Scientist: The target is a MarR family transcriptional regulator from Streptomyces: MPHSPDAPLDRLVKAVTSLSYALGRSRVHEELTASVGVTVERPEIALLRVLYASPEPLRVTDLAARLLVRSPHVTRQVARLEAAGLVRRVPDALDHRTHLLSTTAHGRQVVDRIDQGMRDSFRATLDDMTDRQLADAAEVMERLAADAAARHEEPHPAPPPTRGGG

The starting nanobody, numbered sequentially along its chain, is: QVQLQESGGGLVQPGGSLRLSCSASGSTFSNLAMGWYRQALGKQRELVANINTDGREFYIDSVKGRFTISRDNAKNMVYLQMNSLKPEDTAVYFCNAEDVSIPASSAGAAYWGQGTQVTVSS

The two are predicted to dock like this:
Amino acid sequence: MPHSPDAPLDRLVKAVTSLSYALGRSRVHEELTASVGVTVERPEIALLRVLYASPEPLRVTDLAARLLVRSPHVTRQVARLEAAGLVRRVPDALDHRTHLLSTTAHGRQVVDRIDQGMRDSFRATLDDMTDRQLADAAEVMERLAADAAARHEEPHPAPPPTRGGG
Amino acid sequence: QVQLQESGGGLVQPGGSLRLSCSASGSTFSNLAMGWYRQALGKQRELVANINTDGREFYIDSVKGRFTISRDNAKNMVYLQMNSLKPEDTAVYFCNAEDVSIPASSAGAAYWGQGTQVTVSS
Repeated sequence: MPHSPDAPLDRLVKAVTSLSYALGRSRVHEELTASVGVTVERPEIALLRVLYASPEPLRVTDLAARLLVRSPHVTRQVARLEAAGLVRRVPDALDHRTHLLSTTAHGRQVVDRIDQGMRDSFRATLDDMTDRQLADAAEVMERLAADAAARHEEPHPAPPPTRGGG
Repeated sequence: QVQLQESGGGLVQPGGSLRLSCSASGSTFSNLAMGWYRQALGKQRELVANINTDGREFYIDSVKGRFTISRDNAKNMVYLQMNSLKPEDTAVYFCNAEDVSIPASSAGAAYWGQGTQVTVSS
């Protein structure tokens, strides 16, 4: 009998695993950034998104915590983004010796263009799906992403993720 | 709310110079990060140069060494000196201001002028 009470969950686990593998190997990122005229790396775009979504400028340590990486990685990424005119340093009103980070209008344009490219790609791939199907799928993905982020938190600045044995 | 007014555009021969000016009103100017963007016909608006509240400057590669952004906080003005102009610099140039004292996610964080036309033709 091919009946399993967990068959929908088994399908979801397989789908998430397959998608994660496919995204890790695909050139989708390079194609999206090239199509909108942007030459920034995936981790740098993630940093831009955190700054763009933040209601206030952030310190390097805040970014490191939110991105789950160590501060030296963030410092290098910020330097590249600043040199490209995508982020700027903002004085801290309470401590003028400290500099905070914010997006520029240029940096926000880059994020908006990338997001538009992703929406166009999804529309082309998923054009036969209903709004209800897309909303349900988005809720599932959001819950899984939130759970994964919660499990990664540590009591000190996050180290780089460990890789499995060779 | 910040209001921006550009001036100084016009027609110029290749190799010529223009100086764009932008006046800002409606906020404390020293809190404004200022910039110049341009939009050529049929293209998206692109950054040209910006100048932060602390005076730090940034230029895109195609204008480095030819364009100079500056600000005069006493007069609430930002300028773009454009030297060695080329036909590819032809565009509408927009002044941009961002109030760094206001969270970037607020509706009033970024302001734009109406633009001034720069045409470089032989």

Colleague: All structures and effects here are computed by comparing predicted interfaces, and none is measured.

Scientist: The first step is A104Y in the binder's CDR3, where alanine just grazes target P55, S102 and R108. What happens?

Colleague: Predicted affinity is lower, and the variant has no reliable binding pose. The large ring may be hard to accommodate with the loop arranged as it is. The starting design remains the reference.

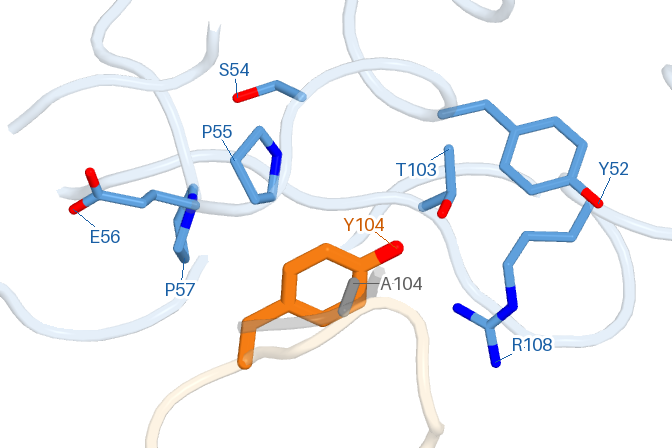
A104Y near target P55, P57 and R108, with the old side chain in gray, the new in orange and target residues in blue. Each close-up shows one of several predicted models, with close polar atoms joined by dashes; the text goes by what most predictions agree on, which may be fewer bonds.

Scientist: What about A107V, at a CDR3 alanine with no lasting target contact?

Colleague: Predicted affinity is essentially unchanged. Valine makes no steady contact either, so its extra carbons apparently have nothing to pack against. The mutation is not kept.

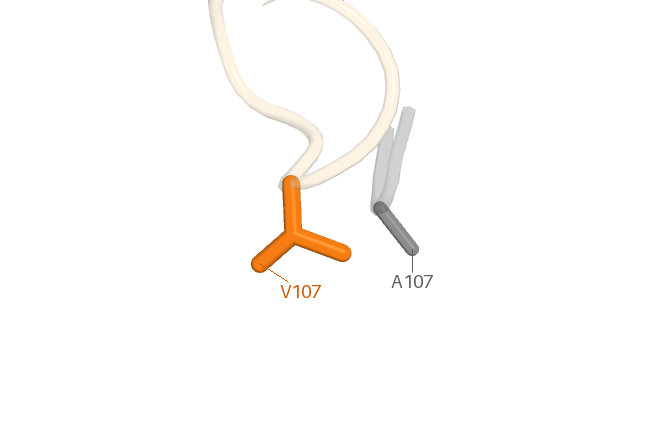
A107V, with no target residue close enough to draw.

Scientist: L32 in CDR1 also lacks a steady contact. How does L32F fare?

Colleague: It is predicted to destabilize the complex, leaving the pose uncertain. The contacts don't explain this, though a bulkier residue might alter the shape of CDR1.

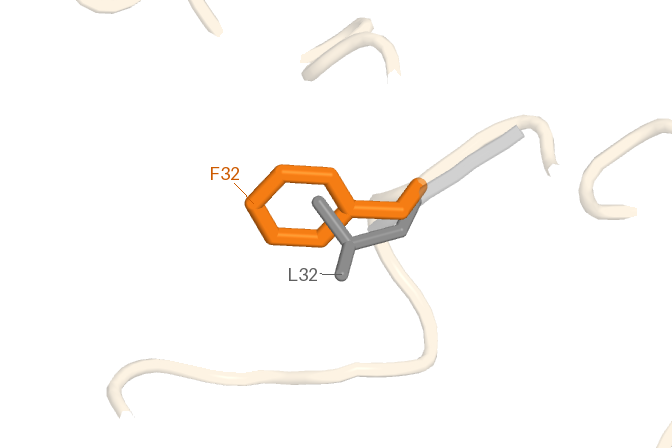
L32F overlaid on the reference pose, with no target residue close enough to draw.

Scientist: Next come A33D, R56M and N96F together. A33 in CDR1 rests against target R88, and N96 in CDR3 brushes target A105. R56 in CDR2 forms a salt bridge with target E82 but lies near the like-charged target R89.

Colleague: Predicted affinity is lower, with no dependable pose. Methionine cannot keep the salt bridge, but the other mutations add charge and bulk, so none can be singled out.

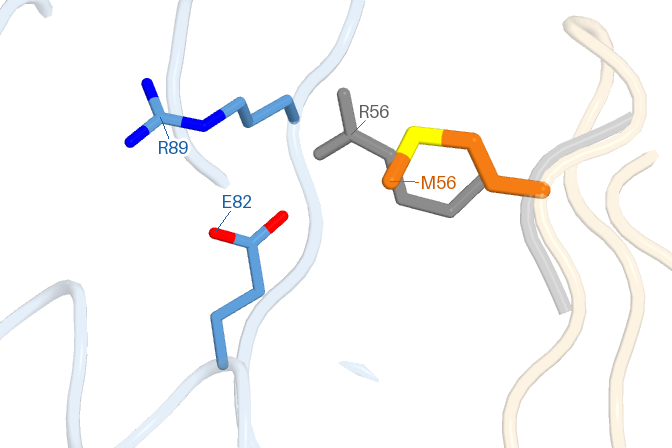
R56M overlaid on the reference pose, beside target E82 and R89.

Scientist: And S105Y, where the CDR3 serine only skims target P55?

Colleague: That is predicted to destabilize the complex, and no clear pose emerges. Tyrosine may need more room than this part of the loop offers.

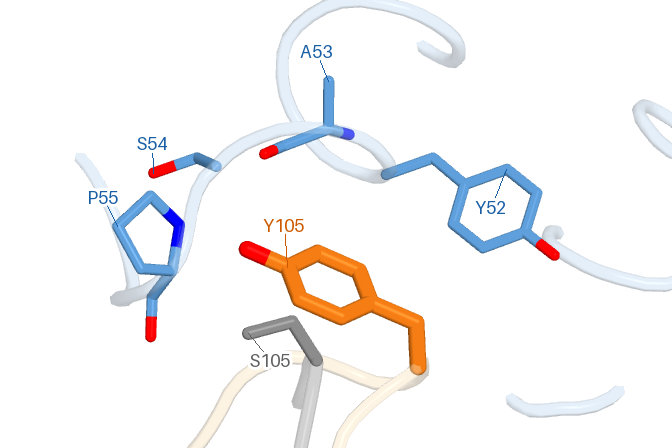
S105Y overlaid on the reference pose, near target Y52, S54 and P55.

Scientist: What does A33K do to the alanine lying against target R88?

Colleague: Predicted affinity is lower, and the binder's placement becomes doubtful. Lysine would put a positive charge beside an arginine. Oppositely charged aspartate also lost, albeit with other mutations, so the site may prefer an uncharged side chain.

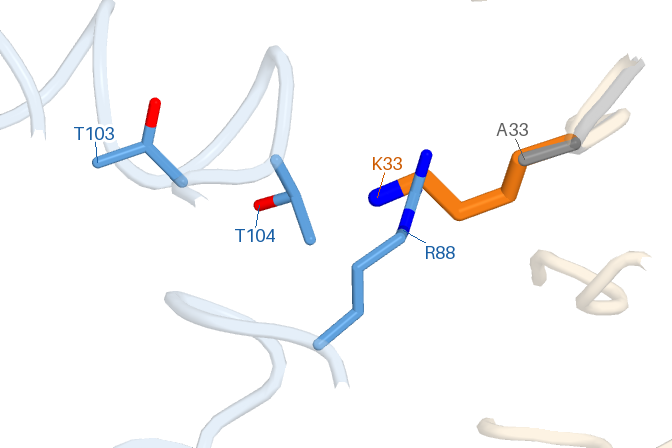
A33K overlaid on the reference pose, beside target R88, T103 and T104.

Scientist: How about I102P? That CDR3 isoleucine has no consistent partner on the target.

Colleague: Predicted affinity is higher, and this becomes the reference. Proline packs against A93 in a target loop. Its ring also restricts the backbone, which may hold CDR3 in a shape suited to that contact.

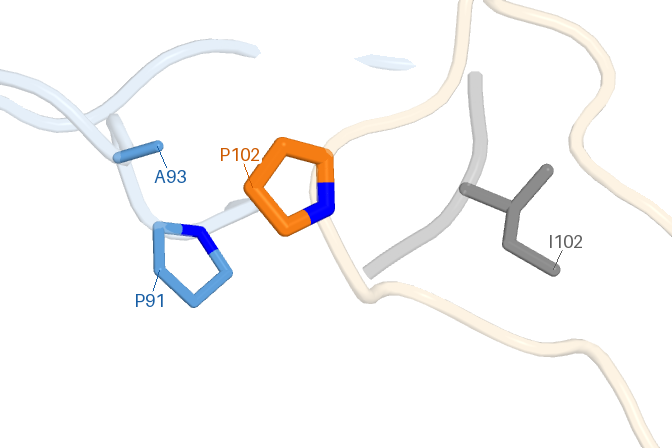
I102P near target P91 and A93, with the old binder overlaid on the new pose.

Scientist: Now take N52Y, R56S and S106N. In this reference, N52 in CDR2 grazes target R88, R56 pairs with target E82, and S106 in CDR3 brushes target P55.

Colleague: The combination is predicted to destabilize the complex severely, with no trustworthy pose. Tyrosine might crowd the target strand carrying R88, and serine gives up the salt bridge, but the effects cannot be separated.

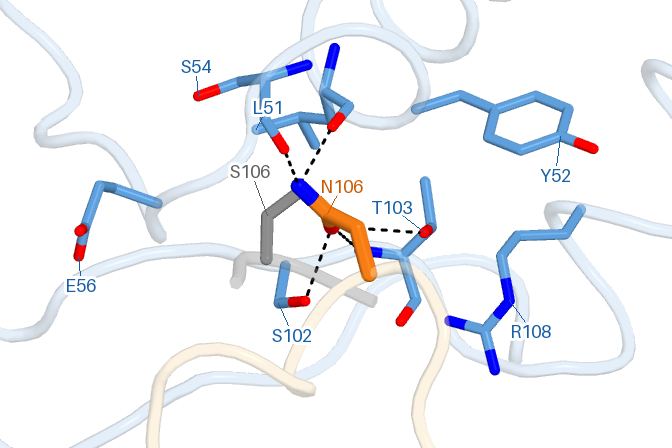
S106N near target Y52, S54 and R108.

Scientist: What about E98L? This CDR3 glutamate forms salt bridges with target R88 and R108, packs against target A105 and hydrogen-bonds to its backbone.

Colleague: Predicted affinity is much lower, and the pose is unresolved. Leucine is similar in size but offers neither charge nor a side-chain hydrogen bond. The two arginines probably need the carboxylate, which links a target strand and helix at once.

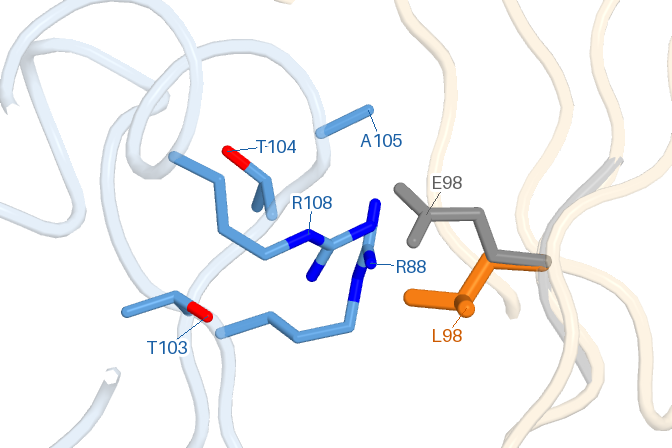
E98L overlaid on the reference pose, among target R88, A105 and R108.

Scientist: The next step combines N52Y, F58H and A104R. N52 lightly touches target R88, F58 in CDR2 lies against target A83, A84 and G85, and A104 skims target P55 and E56.

Colleague: Together they are predicted to destabilize the complex strongly, and no convincing pose remains. N52Y now appears in two losing combinations, which makes it suspect, but a more polar ring at 58 or arginine at 104 could also be responsible.

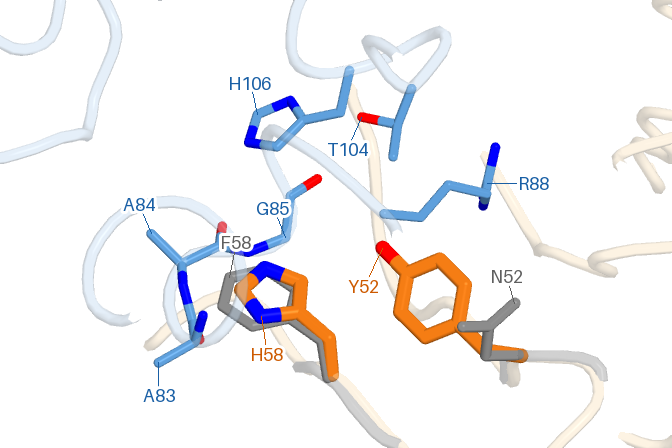
F58H and N52Y overlaid on the reference pose, near target A83, A84, G85 and R88.

Scientist: What does A107V do with P102 in place? The alanine still has no steady contact.

Colleague: This time predicted affinity is lower. Valine just reaches target Y52, and that faint contact doesn't explain the loss. Since the mutation was neutral earlier, its effect seems to depend on the rest of the loop.

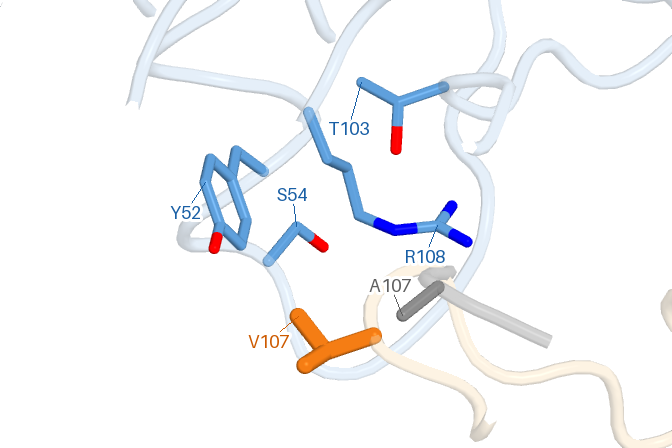
A107V near target Y52, S54 and R108.

Scientist: And F58V alone, replacing the ring that covers target A83, A84 and G85?

Colleague: Predicted affinity is much higher, making this the new reference. Valine only lightly touches target E82 through G85, while binder R56 now packs against E82. A smaller side chain may let CDR2 settle better against the end of this target helix.

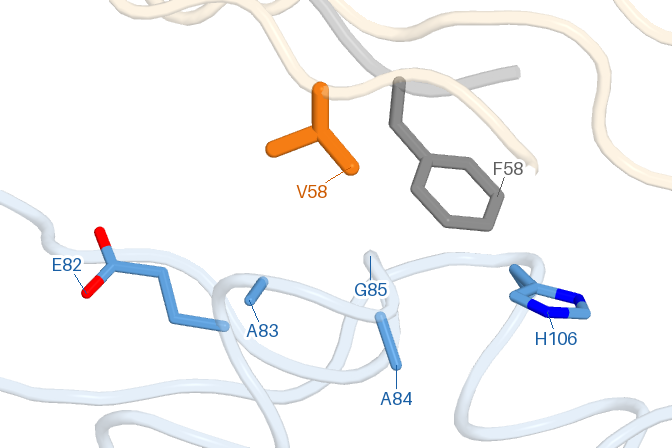
F58V beside target E82, A83, A84 and G85.

Scientist: Next are N52Q, E98L and P102M. N52 now packs against target R88 and hydrogen-bonds to the backbone of target R89. E98 holds target R88, R108 and A105, and P102 rests on target A93.

Colleague: Predicted affinity is far lower, with no reliable pose. E98L was very costly alone and could be enough to explain this, so we learn little about the longer amide at 52 or the loss of proline.

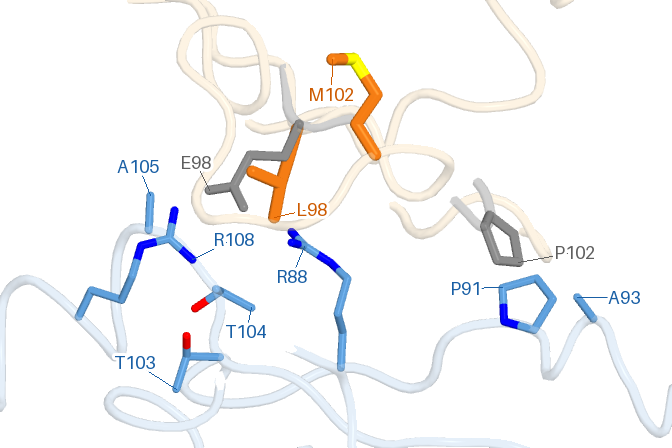
E98L and P102M overlaid on the reference pose, near target R88, A93 and R108.

Scientist: What about V58M, V100P and G108E? V58 brushes target E82 through G85. In CDR3, V100 packs against target V90, and G108 grazes target R108.

Colleague: They are predicted to destabilize the complex greatly, leaving its arrangement uncertain. Methionine restores bulk at 58, while adding a proline and removing a glycine both restrict the CDR3 backbone. Any of these might contribute.

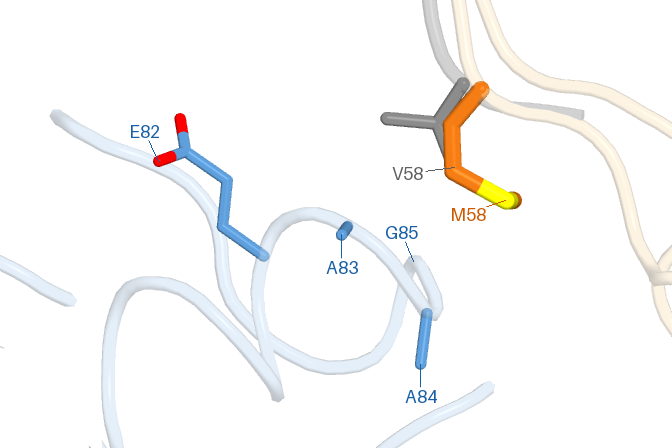
V58M near target E82, A83, A84 and G85.

Scientist: Now consider A33F, R56S and A104Y. A33 sits against target R88, and R56 packs and pairs with target E82, still near target R89. A104 has no steady contact in this reference.

Colleague: This set is predicted to stabilize the complex, and it becomes the reference. F33 packs against target R88 and T104. Y104 lies against target P57, V90 and L100 and hydrogen-bonds to the backbone of target P91. S56 has no steady contact, while binder E98 and V100 gain packing against target R88.

Tyrosine plausibly suits a nonpolar patch with a backbone partner nearby, but no single mutation can take the credit. A104Y lost in the starting design, so it probably needs the surrounding changes. The salt bridge to target E82 appears dispensable here.

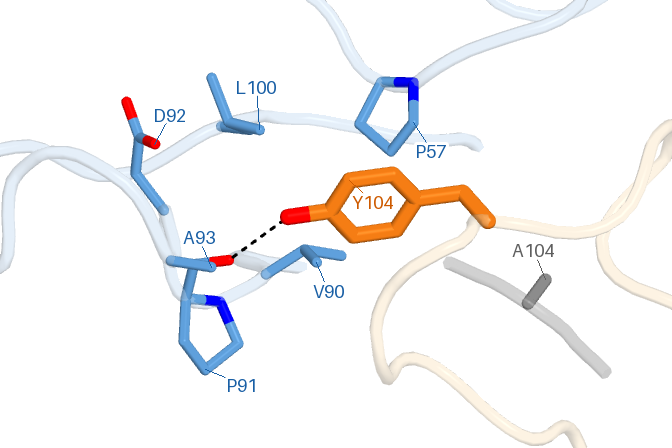
A104Y among target P57, V90, P91 and L100.

Scientist: How do N96R, Y104R and S105T fare? N96 brushes target A105, Y104 has those nonpolar contacts and its hydrogen bond, and S105 touches nothing consistently.

Colleague: Predicted affinity is much lower, and no clear pose survives. Arginine may be a poor replacement for the ring on that patch. Both new arginines also bring positive charge toward a face already carrying target R88 and R108, so the cause stays open.

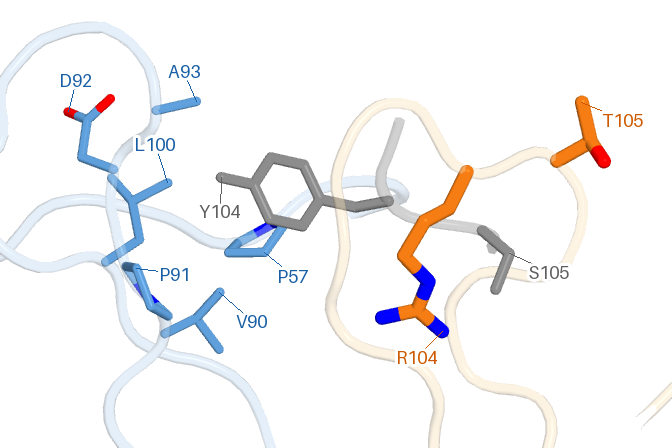
Y104R and S105T overlaid on the reference pose, near target P57, V90 and L100.

Scientist: What about V100I, where valine packs against target R88 and V90?

Colleague: Predicted affinity stays about level. Isoleucine keeps both contacts and also reaches target P91, so there seems to be room for another carbon but little reward. The reference retains valine.

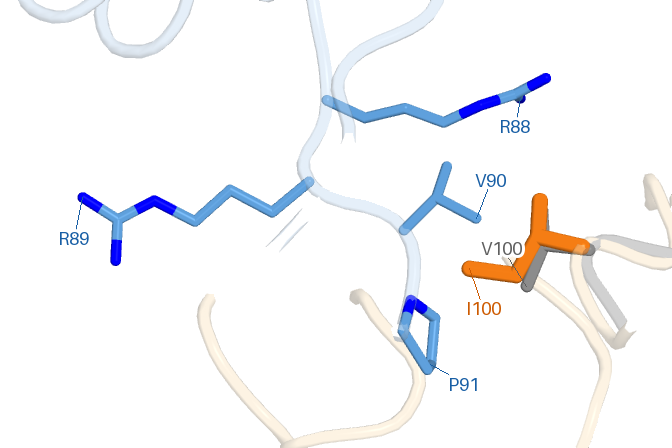
V100I beside target R88, V90 and P91.

Scientist: And N50Y, N96K and Y104W? N50 in CDR2 skims target G85 and T104, and N96 grazes target A105. Y104 contacts target P57, V90, L100 and the P91 backbone.

Colleague: These are predicted to destabilize the complex substantially, with no dependable pose. Tryptophan is larger and lacks tyrosine's hydroxyl, while the other mutations add bulk or charge at close quarters. None is isolated as the cause.

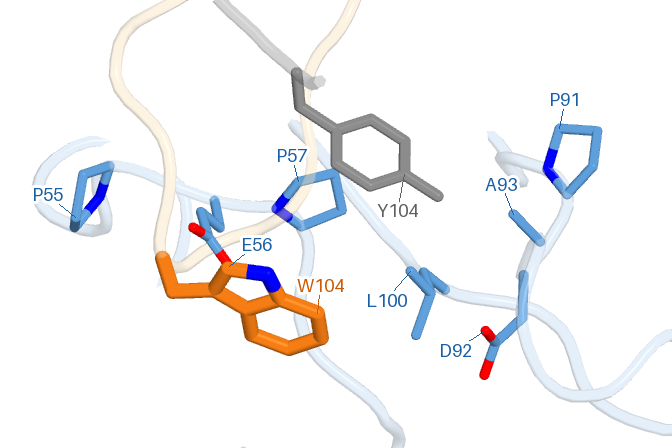
Y104W overlaid on the reference pose, near target P57, P91 and L100.

Scientist: Which design comes out best overall?

Colleague: The one carrying I102P, F58V, A33F, R56S and A104Y. Its predicted affinity is much higher than at the start, and its interface is modelled with confidence.

Its sequence is: QVQLQESGGGLVQPGGSLRLSCSASGSTFSNLFMGWYRQALGKQRELVANINTDGSEVYIDSVKGRFTISRDNAKNMVYLQMNSLKPEDTAVYFCNAEDVSPPYSSAGAAYWGQGTQVTVSS

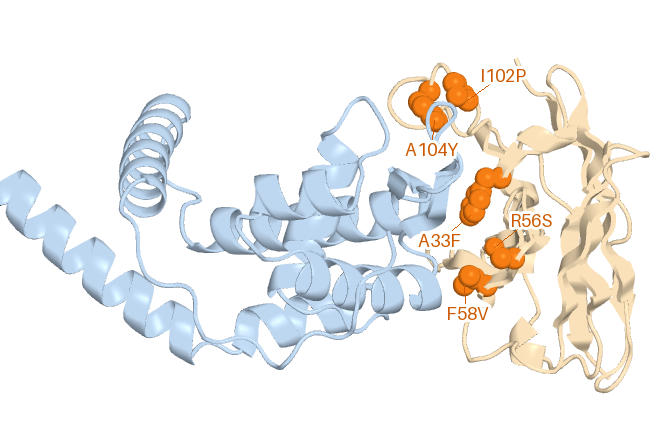
The final complex, with the target in pale blue, the binder in pale orange and side chains that differ from the start as orange spheres.

Scientist: So what does this target want from a binder?

Colleague: The predictions favor, most clearly, an acidic residue at binder 98, bridging target R88 and R108. Around it they favor uncharged packing: F33 against target R88 and T104, valine or isoleucine at 100 against target V90, and P102 against target A93. With the accompanying mutations, Y104 covers target P57, V90 and L100. In CDR2, valine is preferred to phenylalanine at 58, and N52 hydrogen-bonds to the target R89 backbone.

The framework contributes too, although it was never varied. Binder Y37 and L47 contact target H106, Q44 hydrogen-bonds to target R113, R45 forms a backbone hydrogen bond with target Q109, and W112 rests on target A105.

The predictions argue against removing the charge at binder 98, placing lysine at 33, or adding large rings at 32 or 105. Larger residues at 50, 52 and 96, and arginine or tryptophan at 104, appear only in losing combinations, so those warnings are less certain.